The target is the HTH-type transcriptional repressor YtrA from Actinomycetes: MDPEPGYRIDPGSATPPYEQLRAEIVRRAVDGELSVGARLPTVRALAEQAGVAVNTVARAYRELEGDGVIETRGRAGSFVAAQDDVPASLRAAAVAYAGLAGRLGVPAAEARRVVDEALAAGQPTGRPSGRPTGRPTGRPTG

The starting design is a 65-residue minibinder: SPEDERRIRRIRRELAEIRRYIERLERRIESGEYTPGEAVLAALLKPLYAVGSARLARAEEEARQ

The predicted pose of the binder on its target:
Amino acid sequence: MDPEPGYRIDPGSATPPYEQLRAEIVRRAVDGELSVGARLPTVRALAEQAGVAVNTVARAYRELEGDGVIETRGRAGSFVAAQDDVPASLRAAAVAYAGLAGRLGVPAAEARRVVDEALAAGQPTGRPSGRPTGRPTGRPTG
Amino acid sequence: SPEDERRIRRIRRELAEIRRYIERLERRIESGEYTPGEAVLAALLKPLYAVGSARLARAEEEARQ
Repeated sequence: MDPEPGYRIDPGSATPPYEQLRAEIVRRAVDGELSVGARLPTVRALAEQAGVAVNTVARAYRELEGDGVIETRGRAGSFVAAQDDVPASLRAAAVAYAGLAGRLGVPAAEARRVVDEALAAGQPTGRPSGRPTGRPTGRPTG
Repeated sequence: SPEDERRIRRIRRELAEIRRYIERLERRIESGEYTPGEAVLAALLKPLYAVGSARLARAEEEARQ
């Protein structure tokens, strides 16, 4: 019995449905809501449940397999893979991060800036912080 | 507007879930059983949460006019 079987797709999001689905599966795998070895729904079942095209789910599953998040065992189906390998773990974390940014409506450029700032914090060079704050105070009001 | 209210409520729910997720990640890191990806995600979700919170606050203010 799966405690969280449903997947929700926001059709109004700028993020494509296959990306939303892929990111949510990754997030659940990273979070442990989907245990290593847990069986994913069939492509058809998930497409029906999430209200998306079968090809959308098939694409998401193919990409998840390519990233090492799931593995396909022939007719037995697709299963959550272990994320013990460092590159696979980091890729999964990046996908989960991007998905959560999308769910919050944070634009990709802003989500990228968060990562850039974190990377810069690891390089404590004496760079001047003279970047002007671009507060738009001239926006007309009707 | 009803549309704005639904969007704000959804974002508020998402932020609450992310906060709980951050707390879980921090507990796992504190326990010593975590992957490199979990460590990176915990480090990035806190500033993402701050960005999301700021965006929500602006949306709430605009909805009030």

The site is a largely helical, nonpolar surface of the target with charged residues at its edges. Binder helix 1 lays Leu15 and Ile18 against target Leu104, while its Glu14 and Glu17 form salt bridges with target Arg103. Binder helix 2 runs from target Val86 to Glu110, placing Leu41, Leu44, Leu45 and Leu48 around target Tyr97 and Leu100. All structures and outcomes here are computational predictions, untested by experiment. Each design is compared with its parent, the best design up to that point.

R55H, in helix 2, is neutral by the score and is not kept. Binder Arg55 hydrogen bonds to the backbone of target Gly105, lies against Val106 and Pro107, and forms a salt bridge with Glu110. The shorter histidine makes only a hydrogen bond to Glu110, which appears to be an adequate substitute.

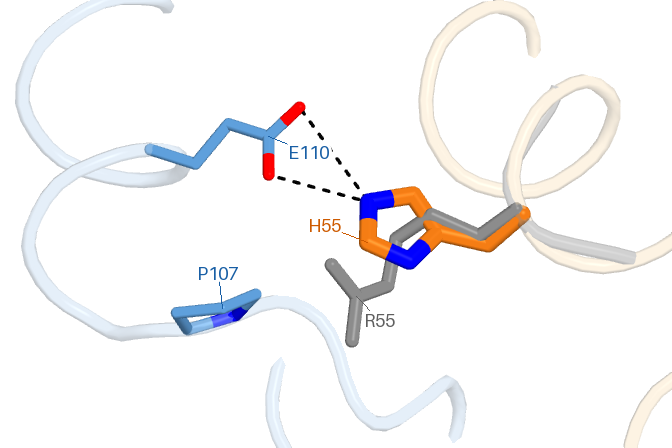
R55H near target Pro107 and Glu110, with the old side chain in gray, the new one in orange and target residues in blue. Here and below, any dashes link polar atoms that lie close in one sampled model; the text goes by what most predictions agree on, which may be fewer bonds.

P47R is computed to be favorable and becomes part of the parent. Binder Pro47 touches target Val114 from within helix 2, and arginine extends that contact to Ala118. The binder shifts, giving up the links from its Arg10 to target Asp10, Thr35 to Ser89, and Arg55 to Pro107 and Glu110. The gain may reflect the longer side chain, the removal of a proline from a helix, or both.

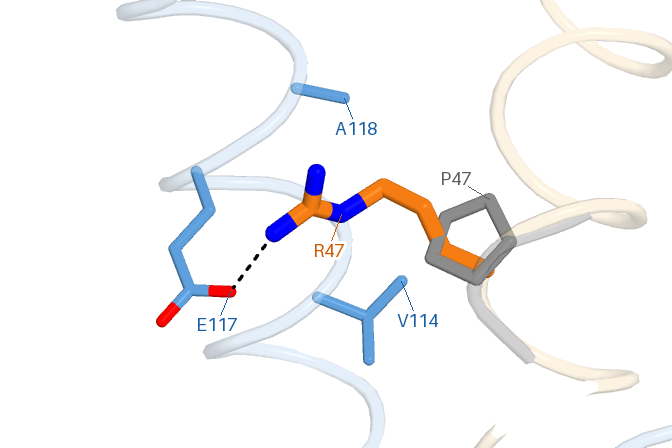
P47R beside target Val114, Glu117 and Ala118.

The predicted effect of I29Y is strongly negative. Neither isoleucine nor tyrosine at this helix 1 position holds a steady contact with the target, so direct contacts do not explain the loss. The pose shifts, possibly because the larger ring disturbs the binder's own packing.

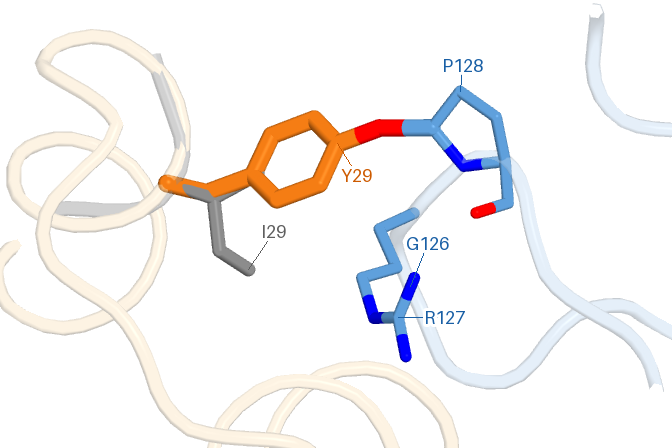
I29Y with target Gly126, Arg127 and Pro128.

The design I11M/Y21Q/R47P/R55M is far inferior by the score. Binder Met11 grazes target Leu104 as isoleucine did, and Gln21 meets target Arg27 where tyrosine covered Leu100. Restoring binder Pro47 forfeits target Ala118, while Met55 stays against target Val106 without the hydrogen bond to Gly105. The pose shifts and binder Arg10 regains target Asp10. Undoing P47R plausibly contributes, but the mutations cannot be weighed separately.

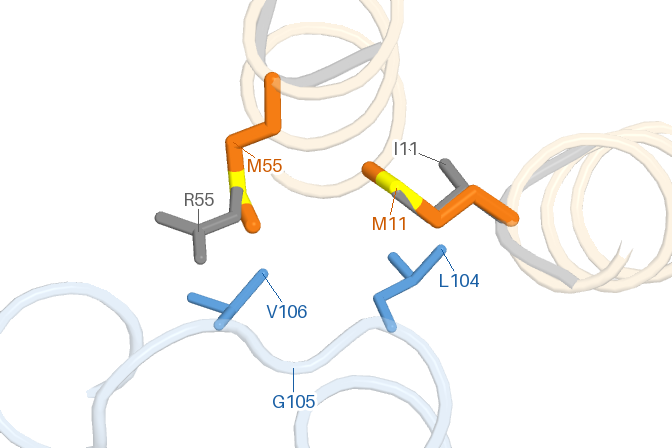
R55M and I11M with target Leu104, Gly105 and Val106.

R55H, now on the parent carrying Arg47, again leaves the score essentially unchanged and is set aside. Histidine exchanges arginine's contacts with target Gly105 and Val106 for a hydrogen bond to Glu110. These ways of holding the edge of the site seem roughly equivalent.

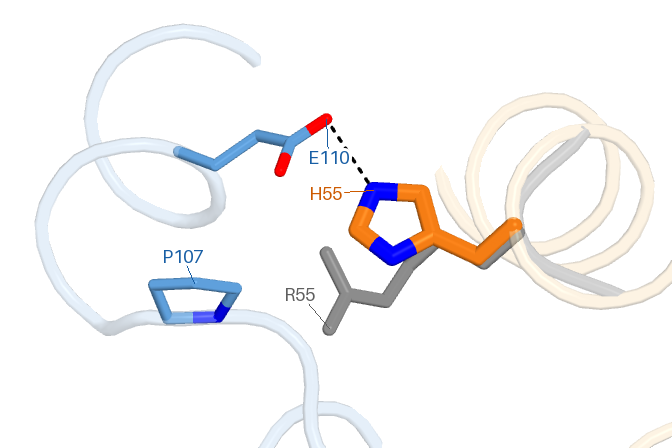
R55H in the Arg47 background, with target Pro107 and Glu110.

L15D/I18M/A39M/R47Y is computed to be highly unfavorable, and the binder can no longer be placed reliably. In the parent, Leu15 and Ile18 cover target Leu104, Ile18 also meets Leu100, and Arg47 lies along target Val114 and Ala118; Ala39 has no lasting partner. A charged aspartate against a nonpolar patch is a likely liability, although it is not tested alone.

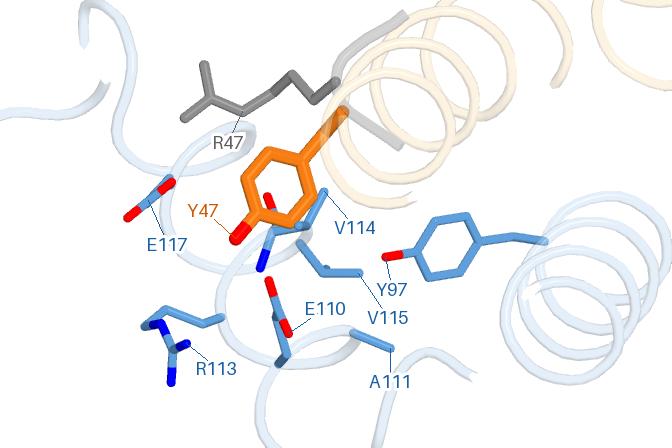
R47Y overlaid on the parent's pose, with target residues including Tyr97, Val114 and Glu117.

For E14K, the predicted effect is large and negative. Binder Glu14 rests against target Arg103 and Leu104 and forms a salt bridge with the arginine. With lysine there, no dependable arrangement of the complex emerges. The charge reversal probably turns attraction to Arg103 into repulsion.

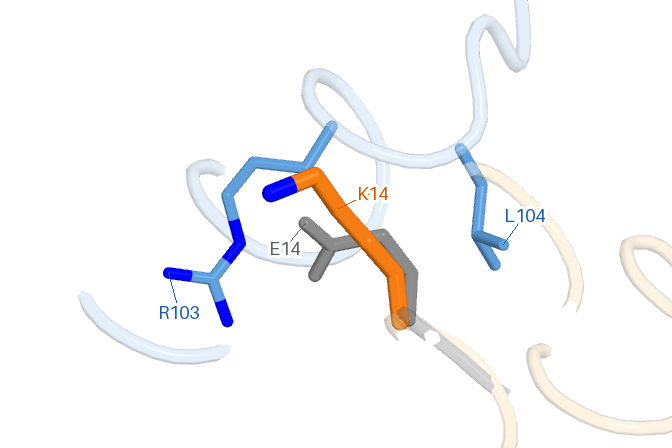
E14K overlaid on the parent's pose, beside target Arg103 and Leu104.

L44M is far inferior to the parent by the score. Methionine reaches the same target residues as leucine, Tyr97 and Val115, so a change of partners is not the explanation. The compact, branched leucine may fit this space more closely than a flexible, linear side chain of similar size.

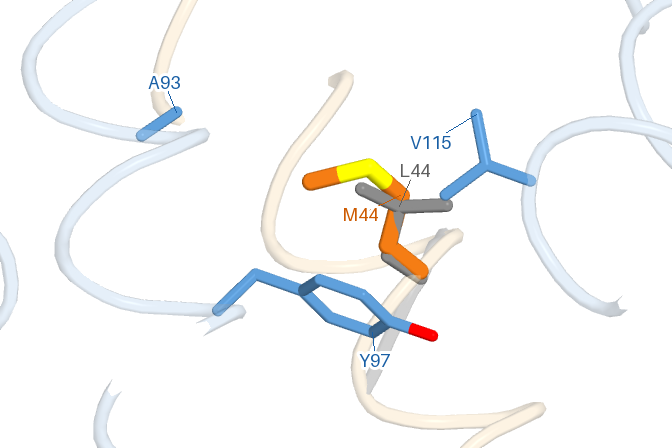
L44M among target Ala93, Tyr97 and Val115.

L41V, one helical turn away, is computed to be strongly unfavorable. Binder Leu41 sits against target Ala96 and Tyr97, whereas the valine design has no well-defined position on the target. Valine is shorter and less suited to a helix, so it may both fall short of this surface and weaken helix 2.

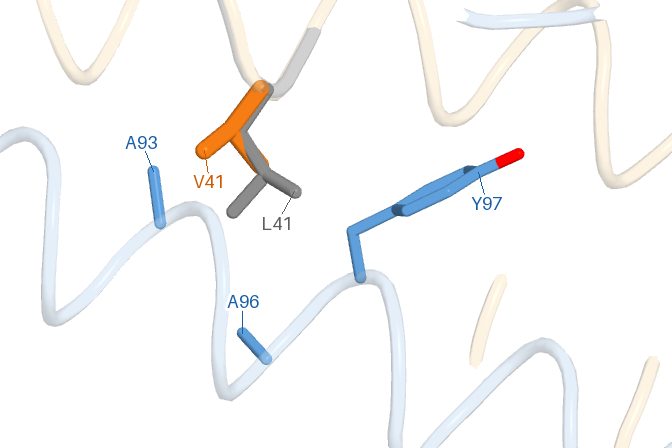
L41V overlaid on the parent's pose, with target Ala93, Ala96 and Tyr97.

Y34F/L44M/L45M/A50S has a strongly negative predicted effect and leaves the binder's placement uncertain. In the parent, loop residue Tyr34 touches target Asp67, Leu44 meets target Tyr97 and Val115, and Leu45 covers target Leu100, while Ala50 makes no consistent contact. L44M is damaging alone and could suffice here, so little can be concluded about the other mutations.

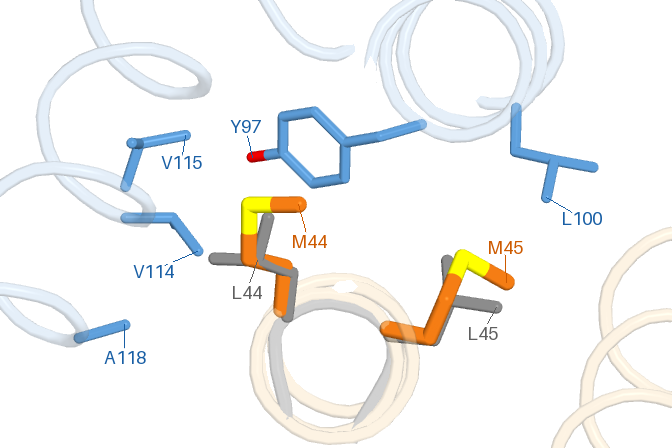
L44M and L45M overlaid on the parent's pose, near target Tyr97, Leu100 and Val115.

With I11L, the score is level with that of the parent, which is retained. Both isomers only brush target Leu104 from helix 1. Although the pose shifts, this peripheral position seems indifferent to where the side chain branches.

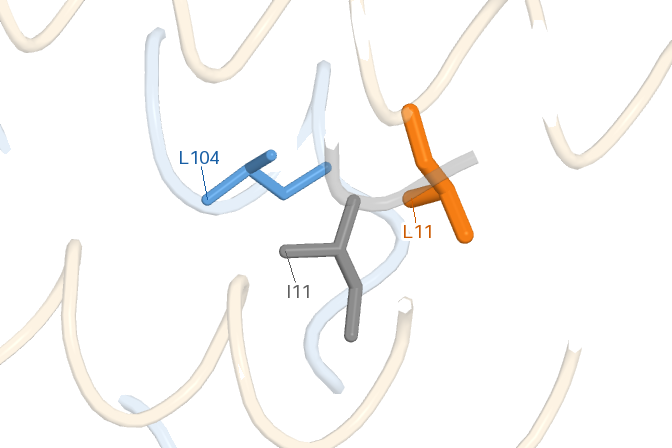
I11L next to target Leu104.

L15N/E17L/L44A/L45Q is computed to be very unfavorable, with no credible pose for the complex. The binder leucines that cover target Leu104, Tyr97, Val115 and Leu100 become polar or small, and binder Glu17 loses the charge that pairs with target Arg103. Removing so much nonpolar surface is the likeliest cause, though no single mutation can be blamed.

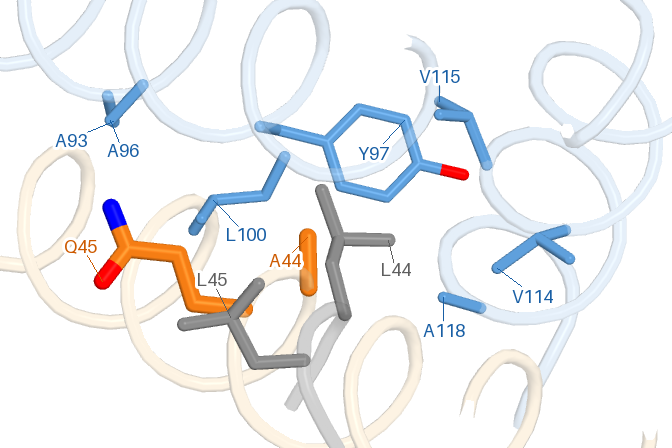
L44A and L45Q overlaid on the parent's pose, near target Tyr97, Leu100 and Val115.

E17D has no appreciable predicted effect and is not carried forward. Aspartate keeps the negative charge but is a methylene shorter, and it loses the salt bridge to target Arg103 without finding another partner. That bridge appears dispensable, at least while binder Glu14 is available to the same arginine.

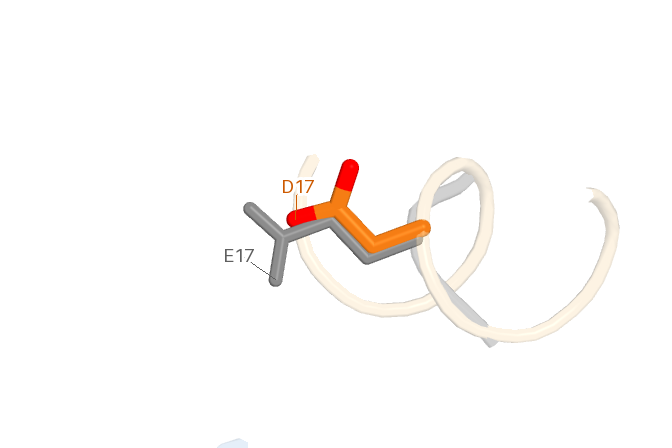
E17D on the binder, with no target residue near enough to be drawn.

R55W is inferior by the score. Tryptophan spreads over target Gly105, Val106 and Pro107 but lacks arginine's hydrogen bond to the Gly105 backbone. Elsewhere, binder Glu17 gains a salt bridge to target Arg8, Tyr21 a hydrogen bond to Arg27, and Leu25 a contact with Asp31, yet these do not compensate. Since histidine is tolerated and hydrogen bonds to the target, a polar link may matter more than bulk at position 55.

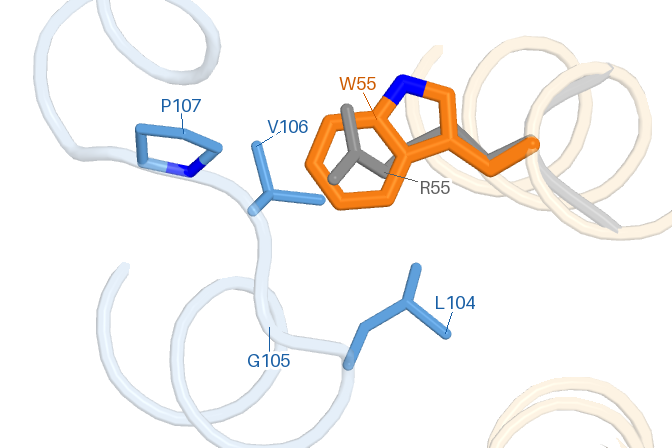
R55W with target Leu104, Gly105, Val106 and Pro107.

The predicted effect of E38Q/S53R/R55H/R58E is positive, and all four mutations enter the parent. Binder Glu38 has no steady partner, whereas Gln38 touches target Val30 and hydrogen bonds to its backbone; an amide can donate such a bond, unlike a carboxylate. Binder His55 stays against target Val106 and bonds to Glu110 in place of Gly105. Positions 53 and 58 make no stable target contact before or after. Binder Tyr21 and Thr35 also gain hydrogen bonds to target Arg27 and Ser89, respectively, and Leu25 reaches target Asp31. R55H alone is neutral, which makes E38Q a plausible contributor, but its effect is not isolated.

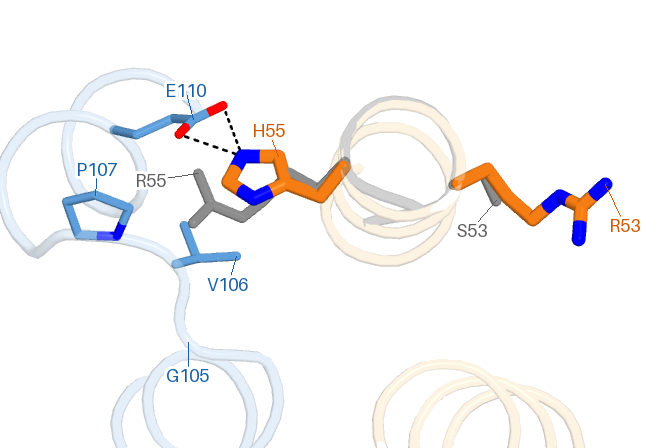
R55H and S53R with target Gly105, Val106, Pro107 and Glu110.

L48Y is computed to be severely unfavorable. Binder Leu48 occupies the middle of the nonpolar site, surrounded by target Tyr97, Leu100, Ala101, Leu104 and Val106. The tyrosine design cannot be positioned with confidence, probably because this pocket has little room for a larger ring with a polar hydroxyl.

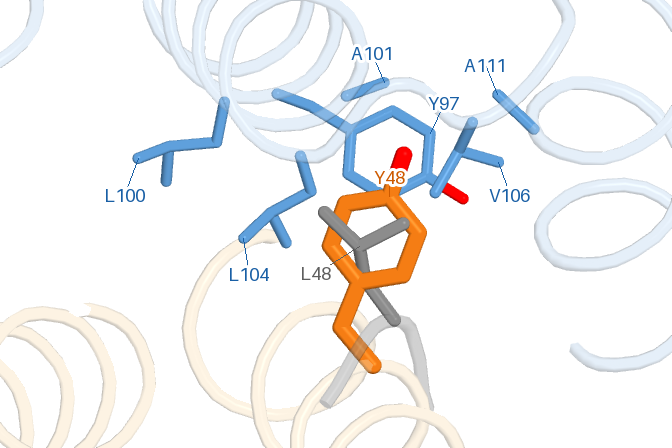
L48Y among target Tyr97, Leu100, Ala101, Leu104 and Val106.

Y21P is superior by the score and is carried forward. Binder Tyr21 hydrogen bonds to target Arg27 and Arg103 and leans on Arg27 and Leu100. Proline gives up those bonds and sits against Arg27 and Asp31, while binder Glu14 gains a salt bridge to target Arg8. Proline usually destabilizes a helix, so the result is unusual. Its small ring or a local bend may let helix 1 settle better against the target.

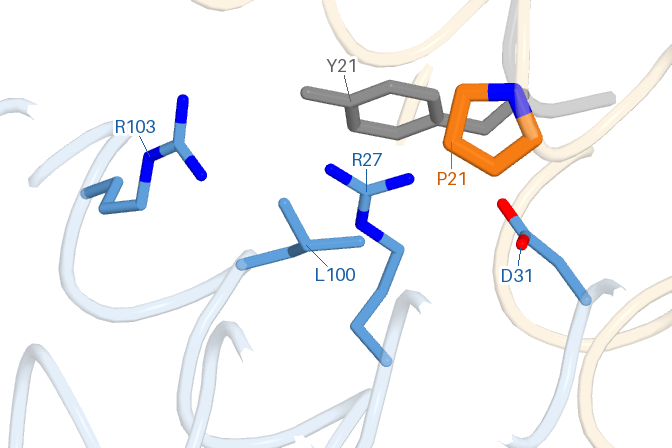
Y21P with target Arg27, Asp31, Leu100 and Arg103.

Q38M has a large negative predicted effect. Methionine cannot reproduce the hydrogen bond from binder Gln38 to the backbone of target Val30 and only skims that residue. Binder Arg28 bonds to this backbone instead and contacts target Asp31 and Gly32, but the bridge from binder Glu14 to target Arg8 disappears. The result suggests that the glutamine amide is useful, though the lost salt bridge may also contribute.

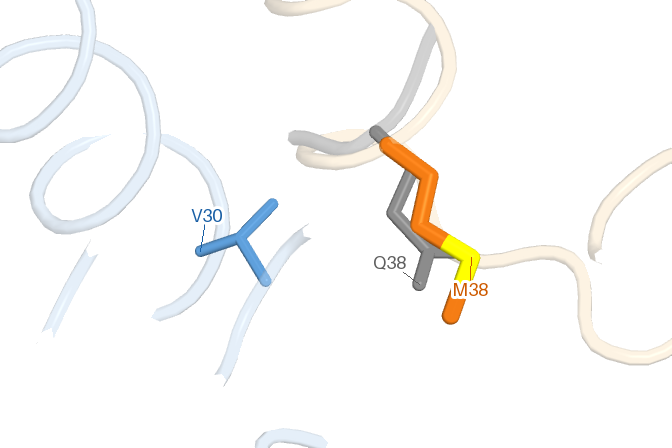
Q38M beside target Val30.

The best design overall carries Y21P/E38Q/P47R/S53R/R55H/R58E, is far superior to the start by the score, and has a confidently predicted interface: SPEDERRIRRIRRELAEIRRPIERLERRIESGEYTPGQAVLAALLKRLYAVGRAHLAEAEEEARQ

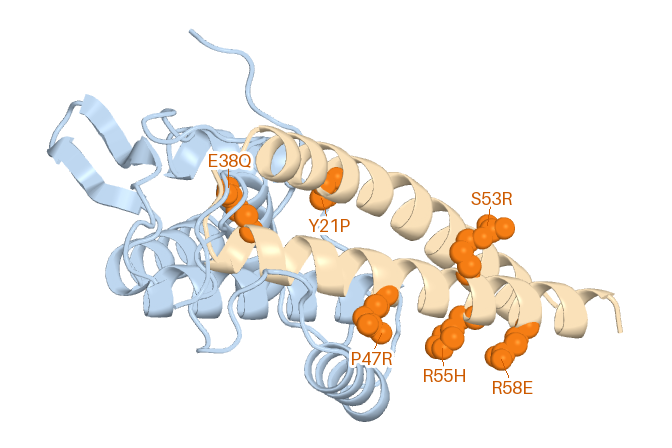
The final complex, with the target in pale blue, the binder in pale orange and the side chains that differ from the start as orange spheres.

Against this target, the predictions favor a closely fitted aliphatic core over target Tyr97, Leu100 and Leu104. Binder positions 41, 44 and 48 are best left as leucine, since valine, methionine and tyrosine, respectively, each carry a large penalty. Binder Leu15, Ile18 and Leu45 complete this surface and probably need to stay nonpolar, although they are changed only in combinations.

Around the core, the predictions favor glutamate at binder position 14, facing target Arg103 and Arg8, and glutamine at 38, bonded to the backbone of target Val30. They prefer arginine to proline at 47, along target Val114 and Ala118, but proline to tyrosine at 21, beside target Arg27 and Asp31. Position 55 accepts arginine or histidine, each making a polar link to the target, while 11 and 17 tolerate conservative changes. The changes to avoid are reshaping the core leucines, a positive charge at 14, methionine at 38, tryptophan at 55, and tyrosine at 29, even though that last position makes no steady contact with the target.